Target: XRE family transcriptional regulator, from *Faecalibacillus intestinalis*
Target sequence: MILTEEIENSLKNEADIIRKSGLERTYAYKIIRGEKGKNAKDKIYRLALAMNLTQKETNHLLSLNNAGDLYPHNARDLILLNGLLKKQTVEEVNIELYNHDLEPLKD
Starting binder design: NGHEFGEEDEERERRLLRRLAPMRKRFVEIAKGSDKSEMIRELRRLLKQVKKVMAASPDASEEVRHKFAFLKLLIQLALAVLSN

This is the structural model for those sequences.
């Protein structure tokens, strides 16, 4: 398959994705529509984790919202990128951030 | 106003949901394909159809608008992946 199963499966799990992101519903749909806040990177990342997006898909979602890409030159972004790779939950990523003395994902 | 739904509102909602179902099915069918160029062409066509319905339905309920917006996003993400 050329497309990831996670994009296809997201169609079946819309409500569950919003719940897993921990985002307020209206705000989550602003991200879905590309109606960003310039400080929305963490919140967009929460949605990306809930959707099991790859790094490429996540950077596209960030781009739709005029937010900056995840870069491997930053310790925090490396933890976030690893979270996408391992399909971690928001809670699991926050534990990794805490263990490295970094701020948790904003909600 | 979400508090004052009438029979016209319910009928419009039913029509929109009946339009949405085949669009979702079409997305799933395209996503299972193996020809990148054909998939891009069909996803662009589907995206145009979704946008047209959304533009024609400004009075749709928030719930219906959210469902169309989510499908639109999935199509955009699929196109981004295929544009590698």
């Amino acid at each position: 398959m050329i497309l990831t199963e996670e994009i296809e499966n997201s169609l079946k799990n819309e409500a569950d994705i919003i719940r897993k992101s921990g985002l307020e519903r209206t705000y989550a749909y602003k991200i879905i529509r590309g109606e960003k806040g310039k400080n929305a990177k963490d919140k967009i990342y929460r949605l990306a984790l809930a959707m099991n997006l790859t790094q490429k898909e996540t950077n596209h979602l960030l781009s739709l919202n005029n937010a900056g890409d995840l870069y491997p030159h930053n310790a925090r972004d490396l933890i976030l990128l690893n979270g996408l790779l391992k399909k971690q939950t928001v809670e699991e990523v926050n534990i990794e951030l805490y263990n490295h003395d970094l701020e948790p994902l904003k909600d | 106003n979400g508090h004052e739904f009438g029979e016209e509102d319910e009928e419009r909602e039913r029509r929109l949901l009946r339009r949405l179902a085949p669009m979702r099915k079409r997305f799933v069918e395209i996503a299972k394909g193996s020809d990148k160029s054909e998939m891009i062409r069909e996803l662009r066509r589907l995206l145009k159809q979704v946008k047209k319905v959304m533009a024609a339905s400004p009075d749709a309920s928030e719930e219906v608008r959210h469902k169309f917006a989510f499908l639109k996003l999935l199509i955009q993400l699929a196109l981004a992946v295929l544009s590698n």

Both the structures and the binding outcomes described here are computed by models, not measured in a laboratory.

## Variant 1: F27D

The F27D mutation, on the binder's first helix, is predicted to impair binding severely. In the starting design, F27 rests against the target's I7, a nonpolar contact. With D27 in its place, the model finds no dependable placement for the binder. A likely reason is that aspartate brings a negative charge to a spot where the target offers a greasy side chain. The starting design remains the current lead.

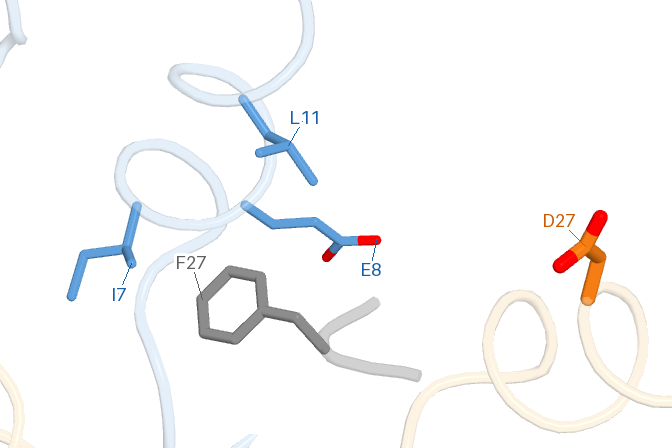
Close-up of F27D laid onto the earlier design's pose, with the old side chain in gray, the new one in orange and target residues I7, E8 and L11 in blue. Throughout, dashed lines are the polar contacts of just the one model drawn; only those that persist from model to model count as bonds in the text.

## Variant 2: H66N

H66N, on the binder's third helix, is a better predicted binder than the starting design. H66 sits against the target's Y29. N66 keeps that contact and adds a hydrogen bond to the target's R33. The gain probably comes from this extra polar interaction, since asparagine is small and polar and the neighboring arginine readily forms hydrogen bonds. H66N becomes the current lead.

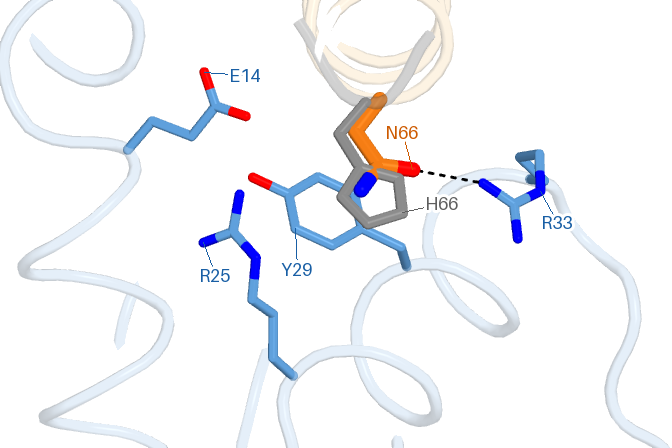
Close-up of H66N with target residues E14, R25, Y29 and R33.

## Variant 3: G2E/F27L/A80S

Predicted affinity rises with this trio, which becomes the current lead. Residue 2 has no steady target contact before or after. On helix 1, F27 touches the target's I7 and L11, while L27 keeps only I7. On helix 3, residue 80 stays against the target's H60, and its backbone now hydrogen-bonds to the target's K56. Elsewhere, the binder's V28 reaches E8 and its A31 reaches T4. These added contacts may explain the gain, but the three mutations came together and none can be credited alone.

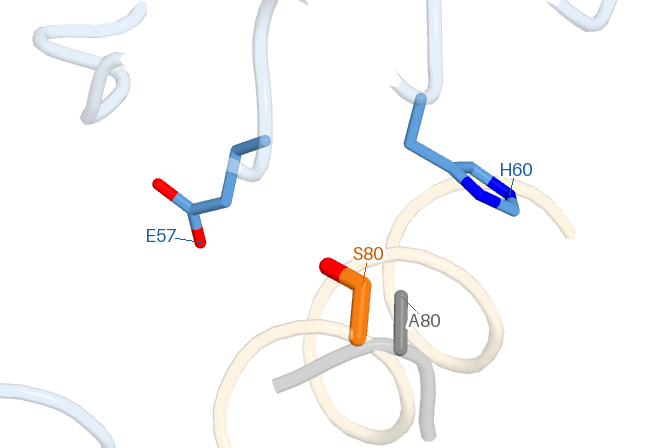
Close-up of A80S with target residues E57 and H60.

## Variant 4: L73A

Cutting a helix 3 leucine down to alanine, L73A underperforms the current lead in silico by a wide margin. L73 nestles among the target's I32, M51 and L61, all nonpolar. With A73, the predicted complex loses any reliable arrangement. Alanine is probably too small to fill the space that leucine occupies among these residues. The lead carries forward unchanged.

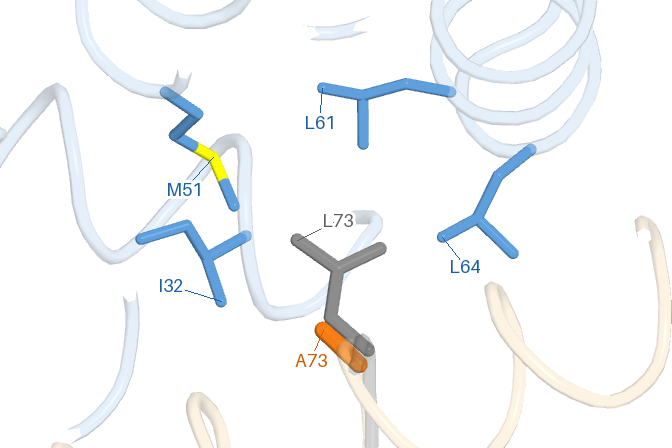
Close-up of L73A with target residues I32, M51, L61 and L64.

## Variant 5: L27A/K32I/L74V

This triple variant is a far poorer predicted binder, so the current lead stays. Before the change, L27 touches the target's I7, K32 lies along T4, and L74 on helix 3 sits against S10 and L11. Afterwards, the model cannot place the binder with any confidence. The set trims two nonpolar side chains and removes a positive charge, but the result doesn't show which change matters most.

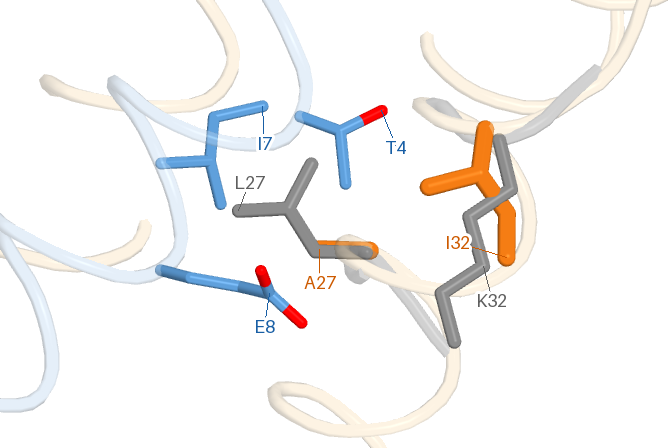
Close-up of K32I and L27A laid onto the earlier design's pose, with target residues T4, I7 and E8.

## Variant 6: L77N

L77N, near the end of helix 3, is predicted to impair binding strongly. L77 spans the target's L53, E57 and H60, but N77 keeps only E57. Nearby, S80 loses H60 and V81 loses E57. A new salt bridge from the binder's E62 to the target's R33 and a contact from Q76 to H60 don't make up for this in the prediction. The likely cost is swapping a nonpolar side chain for a polar one beside L53. The lead is unchanged.

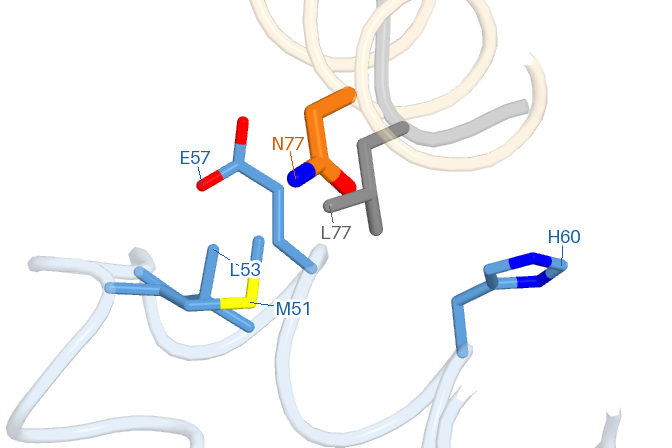
Close-up of L77N with target residues M51, L53, E57 and H60.

## Variant 7: A69V/V81E/S83Q

Predicted affinity falls sharply with these three helix 3 mutations, and the current lead holds. V69 keeps the target's R33 and adds I32. E81 gains contacts with T54, including a hydrogen bond, but its negative charge now lies close to the target's E57, also negative. Q83 loses the backbone hydrogen bond that S83 makes to K56. Repulsion between the two glutamates is a plausible contributor, though the mutations weren't tested separately.

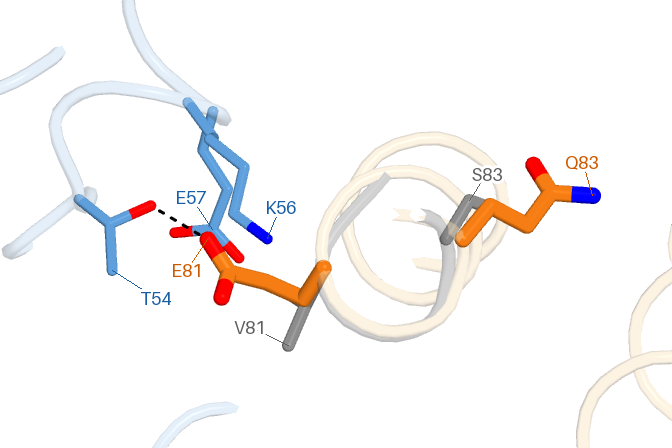
Close-up of V81E and S83Q with target residues T54, K56 and E57.

## Variant 8: D9E/L27A/L73W

This combination outperforms the current lead in silico and replaces it. Residue 9 has no steady target contact in either version, and A27 only grazes I7, where L27 sat firmly. On helix 3, W73 keeps the target's I32, M51 and L61 and adds L47. Nearby contacts are reshuffled: F70 gains L11 but loses M51, L77 gains L61 but loses E57, Q76 gains L64, and S80 loses its backbone hydrogen bond to K56. Tryptophan's large aromatic side chain may suit this nonpolar pocket, although the variant doesn't isolate its effect.

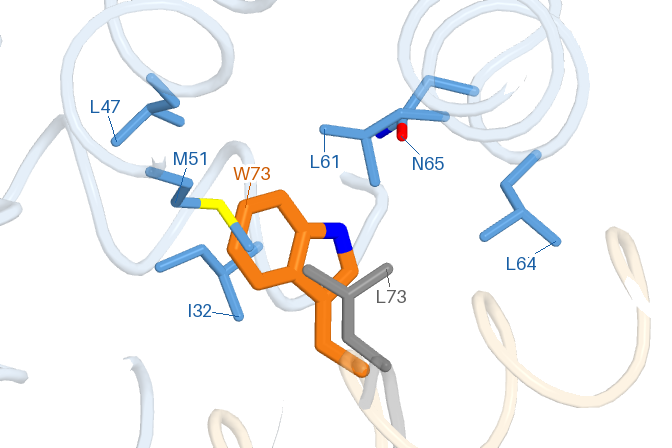
Close-up of L73W with target residues I32, L47, M51, L61, L64 and N65.

## Variant 9: R24K

R24K, on helix 1, leaves predicted binding about where it was, and the current lead is kept. R24 lies against the target's L11 and its side chain hydrogen-bonds to that residue's backbone. K24 keeps the contact but not the hydrogen bond, and the binder's K32 also loses a backbone hydrogen bond to T4. Both side chains are long and positively charged, which may be why the swap is tolerated. The contacts alone would suggest a loss.

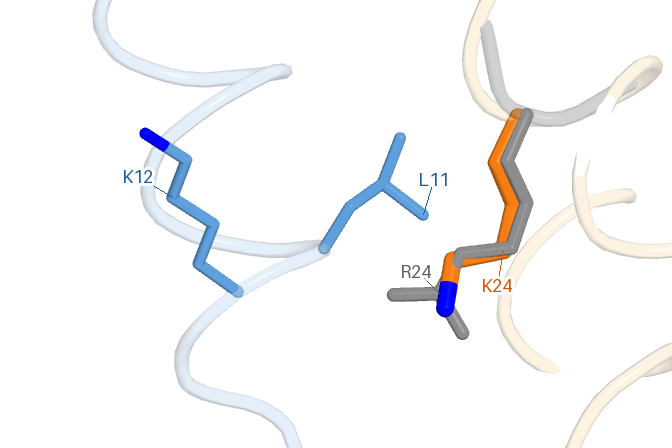
Close-up of R24K with target residues L11 and K12.

## Variant 10: R24K/A27L/A31L

Adding two helix 1 leucines to R24K gives a much poorer predicted binder than the current lead, which stays in place. In the lead, A27 only grazes I7, while A31 touches T4 and hydrogen-bonds to it through its backbone. In the variant, no trustworthy pose emerges. Since R24K alone is roughly neutral, suspicion falls on the leucines, whose bulk may not fit where alanines sit. The variant can't separate one from the other.

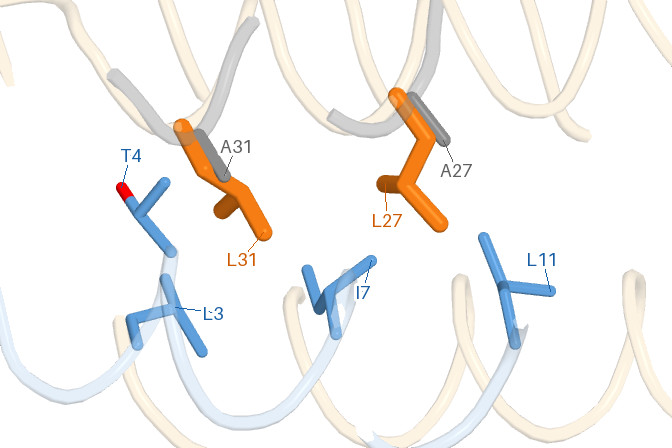
Close-up of A31L and A27L laid onto the earlier design's pose, with target residues L3, T4, I7 and L11.

## Variant 11: L17E

For L17E, also on helix 1, predicted binding is essentially unchanged. Neither L17 nor E17 makes a steady contact with the target, so a switch from nonpolar to negatively charged has little to act on at the interface. The current lead carries on as before.

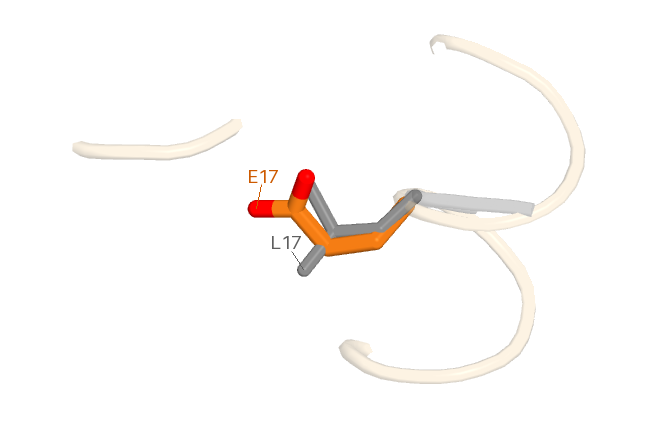
Close-up of L17E, with no target residue close enough to be drawn.

## Variant 12: R19Q/A27L/A31L

Predicted affinity drops heavily here, and the current lead stands. R19 has no steady target contact, while A27 and A31 have the roles described above, near I7 and T4. Once again, the model can't settle the binder on the target. The two leucines are the shared element with the earlier R24K combination, which fits the idea that added bulk is unwelcome here, but R19Q wasn't tested alone.

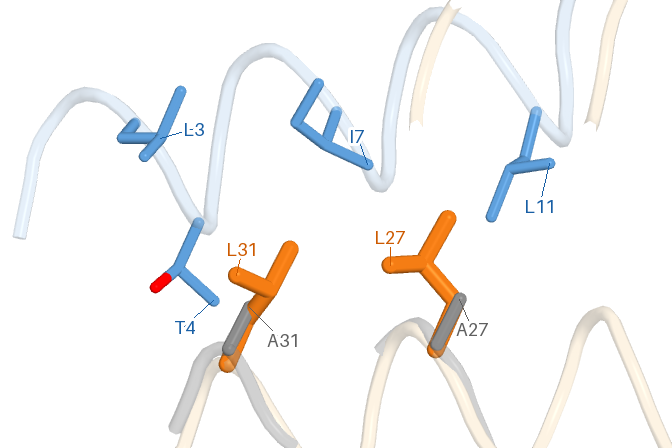
Close-up of A31L and A27L with target residues L3, T4, I7 and L11.

## Variant 13: A31L/I40K/P58G

This variant is predicted to impair binding greatly, so the lead doesn't change. Neither I40 nor P58 has a steady target contact, before or after. L31 leaves T4 for the target's L61, and the whole binder shifts. R24 loses L11, and K32 loses its backbone hydrogen bond to T4. Leucine's greater size may push the helix out of its earlier position, though the other two mutations could also contribute.

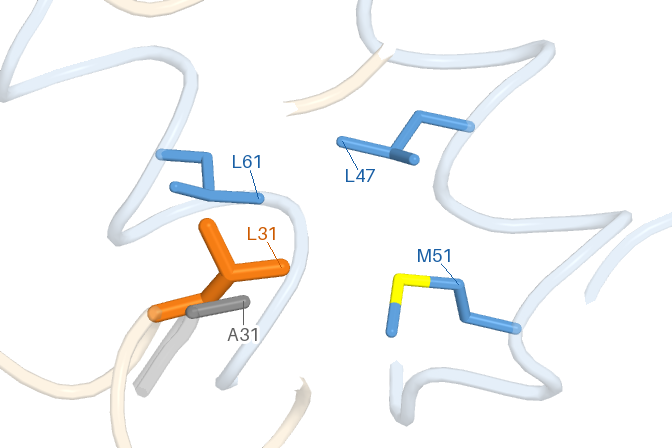
Close-up of A31L, with the old binder laid onto the new pose and target residues L47, M51 and L61.

## Variant 14: R26Q/N66Q/S80P

The trio underperforms the current lead in silico, plainly but less drastically than many others. R26 makes no steady contact in either form. Q66 stays on Y29 but trades N66's hydrogen bond to R33 for one to R25. P80 still touches H60 but loses both the side-chain and backbone hydrogen bonds that S80 makes to it. L77 also lets go of H60 and L61. Fewer polar and nonpolar contacts may explain the decline, with no single mutation to blame. The lead is retained.

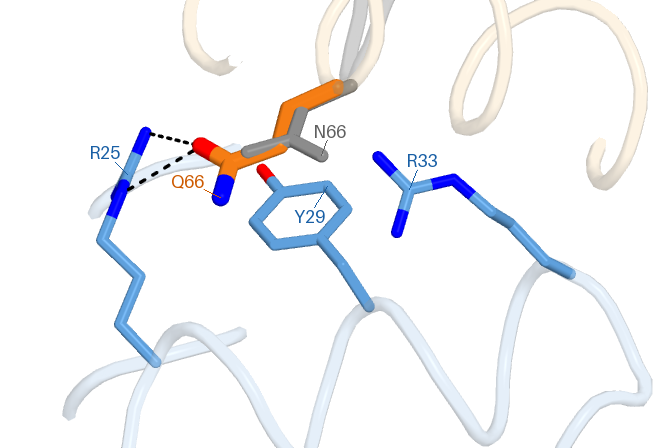
Close-up of N66Q with target residues R25, Y29 and R33.

## Variant 15: E62M/K67E/L74M

All three mutations lie on helix 3, and together they make a far poorer predicted binder. In the current lead, E62 lies at the edge of T26 and R33, K67 lightly meets E14, and L74 rests on S10 and L11. The variant has no dependable pose. One possible factor is charge: K67E puts a negative side chain near the target's negative E14. The lead stays.

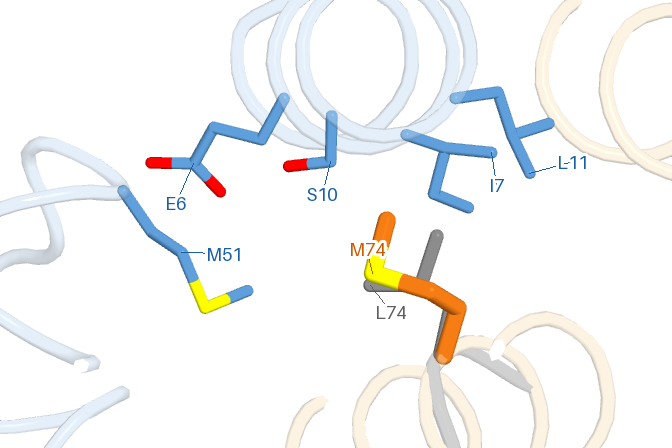
Close-up of L74M laid onto the earlier design's pose, with target residues E6, I7, S10, L11 and M51.

## Variant 16: R24F/N66I/F70A

Predicted affinity falls steeply with this set, leaving the current lead in place. R24 and N66 supply hydrogen bonds to L11's backbone and to R33, while F70 spans S10, L11, E14 and I32. After the changes, the binder has no credible placement. The variant gives up two polar side chains and a large aromatic one, so a combined loss of contacts is a reasonable reading.

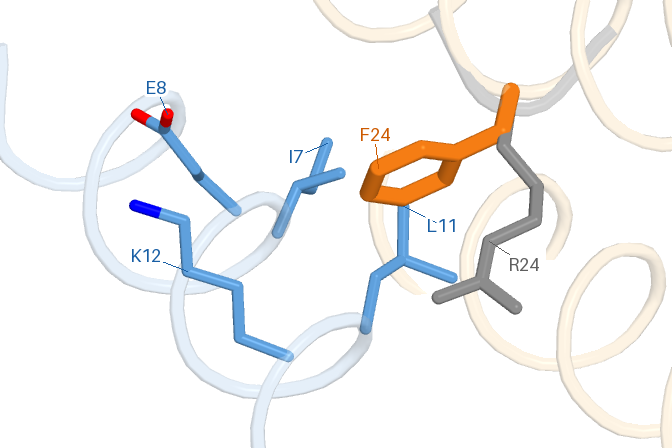
Close-up of R24F laid onto the earlier design's pose, with target residues I7, E8, L11 and K12.

## Variant 17: A69K/L74I/V81T

This helix 3 trio is predicted to impair binding badly. K69 still touches R33, I74 keeps L11 but loses S10, and T81 moves from H60 to L3. On helix 1, R24 loses L11 and A31 loses its backbone hydrogen bond to T4, while V28 gains L11 and K12 and K32 gains E8. Placing a positive lysine against the positive R33 may be part of the problem, but the effects can't be separated.

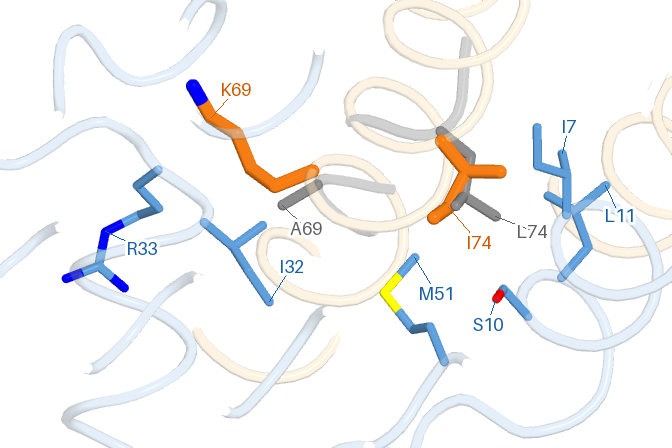
Close-up of L74I and A69K with target residues I7, S10, L11, I32, R33 and M51.

## The final design

The best design overall is the D9E/L27A/L73W variant, which also carries G2E, H66N and A80S from earlier leads. It is a far better predicted binder than the starting design.

Final binder sequence: NEHEFGEEEEERERRLLRRLAPMRKRAVEIAKGSDKSEMIRELRRLLKQVKKVMAASPDASEEVRNKFAFLKWLIQLALSVLSN

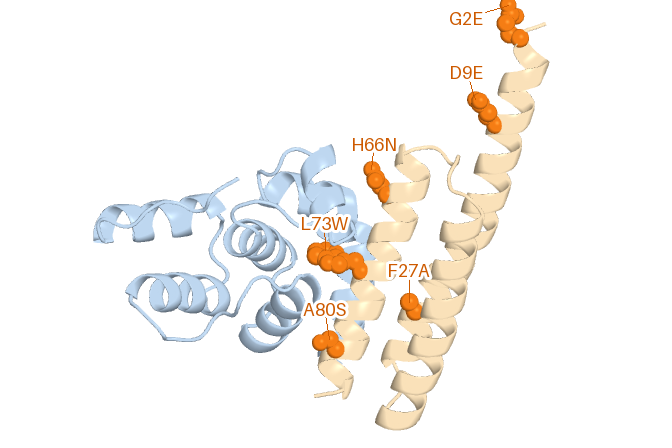
The whole final complex, with the target in pale blue, the binder in pale orange and the side chains that differ from the start as orange spheres.

## What this target wants from a binder

The predictions favor a nonpolar stripe along the binder's helix 3. Position 73 needs bulk to fill the pocket formed by the target's I32, L47, M51 and L61: alanine alone fails, while tryptophan appears in the best design. Position 77 favors leucine over asparagine. F70 and L74 look worth keeping, although their replacements were tested only in combinations.

Beside that stripe, N66 suits Y29 and R33, and H66N is the clearest single gain. S80 is a good partner for H60. Extra negative charge near E57 or E14, or positive charge near R33, looks risky, though again only from combined variants.

On helix 1, position 27 accepts phenylalanine, leucine or alanine in successful designs, but not aspartate. Position 31 is best left as alanine, since leucine appears there in three poor combinations. Position 24 tolerates arginine or lysine, and position 17, away from the target, is freer to change.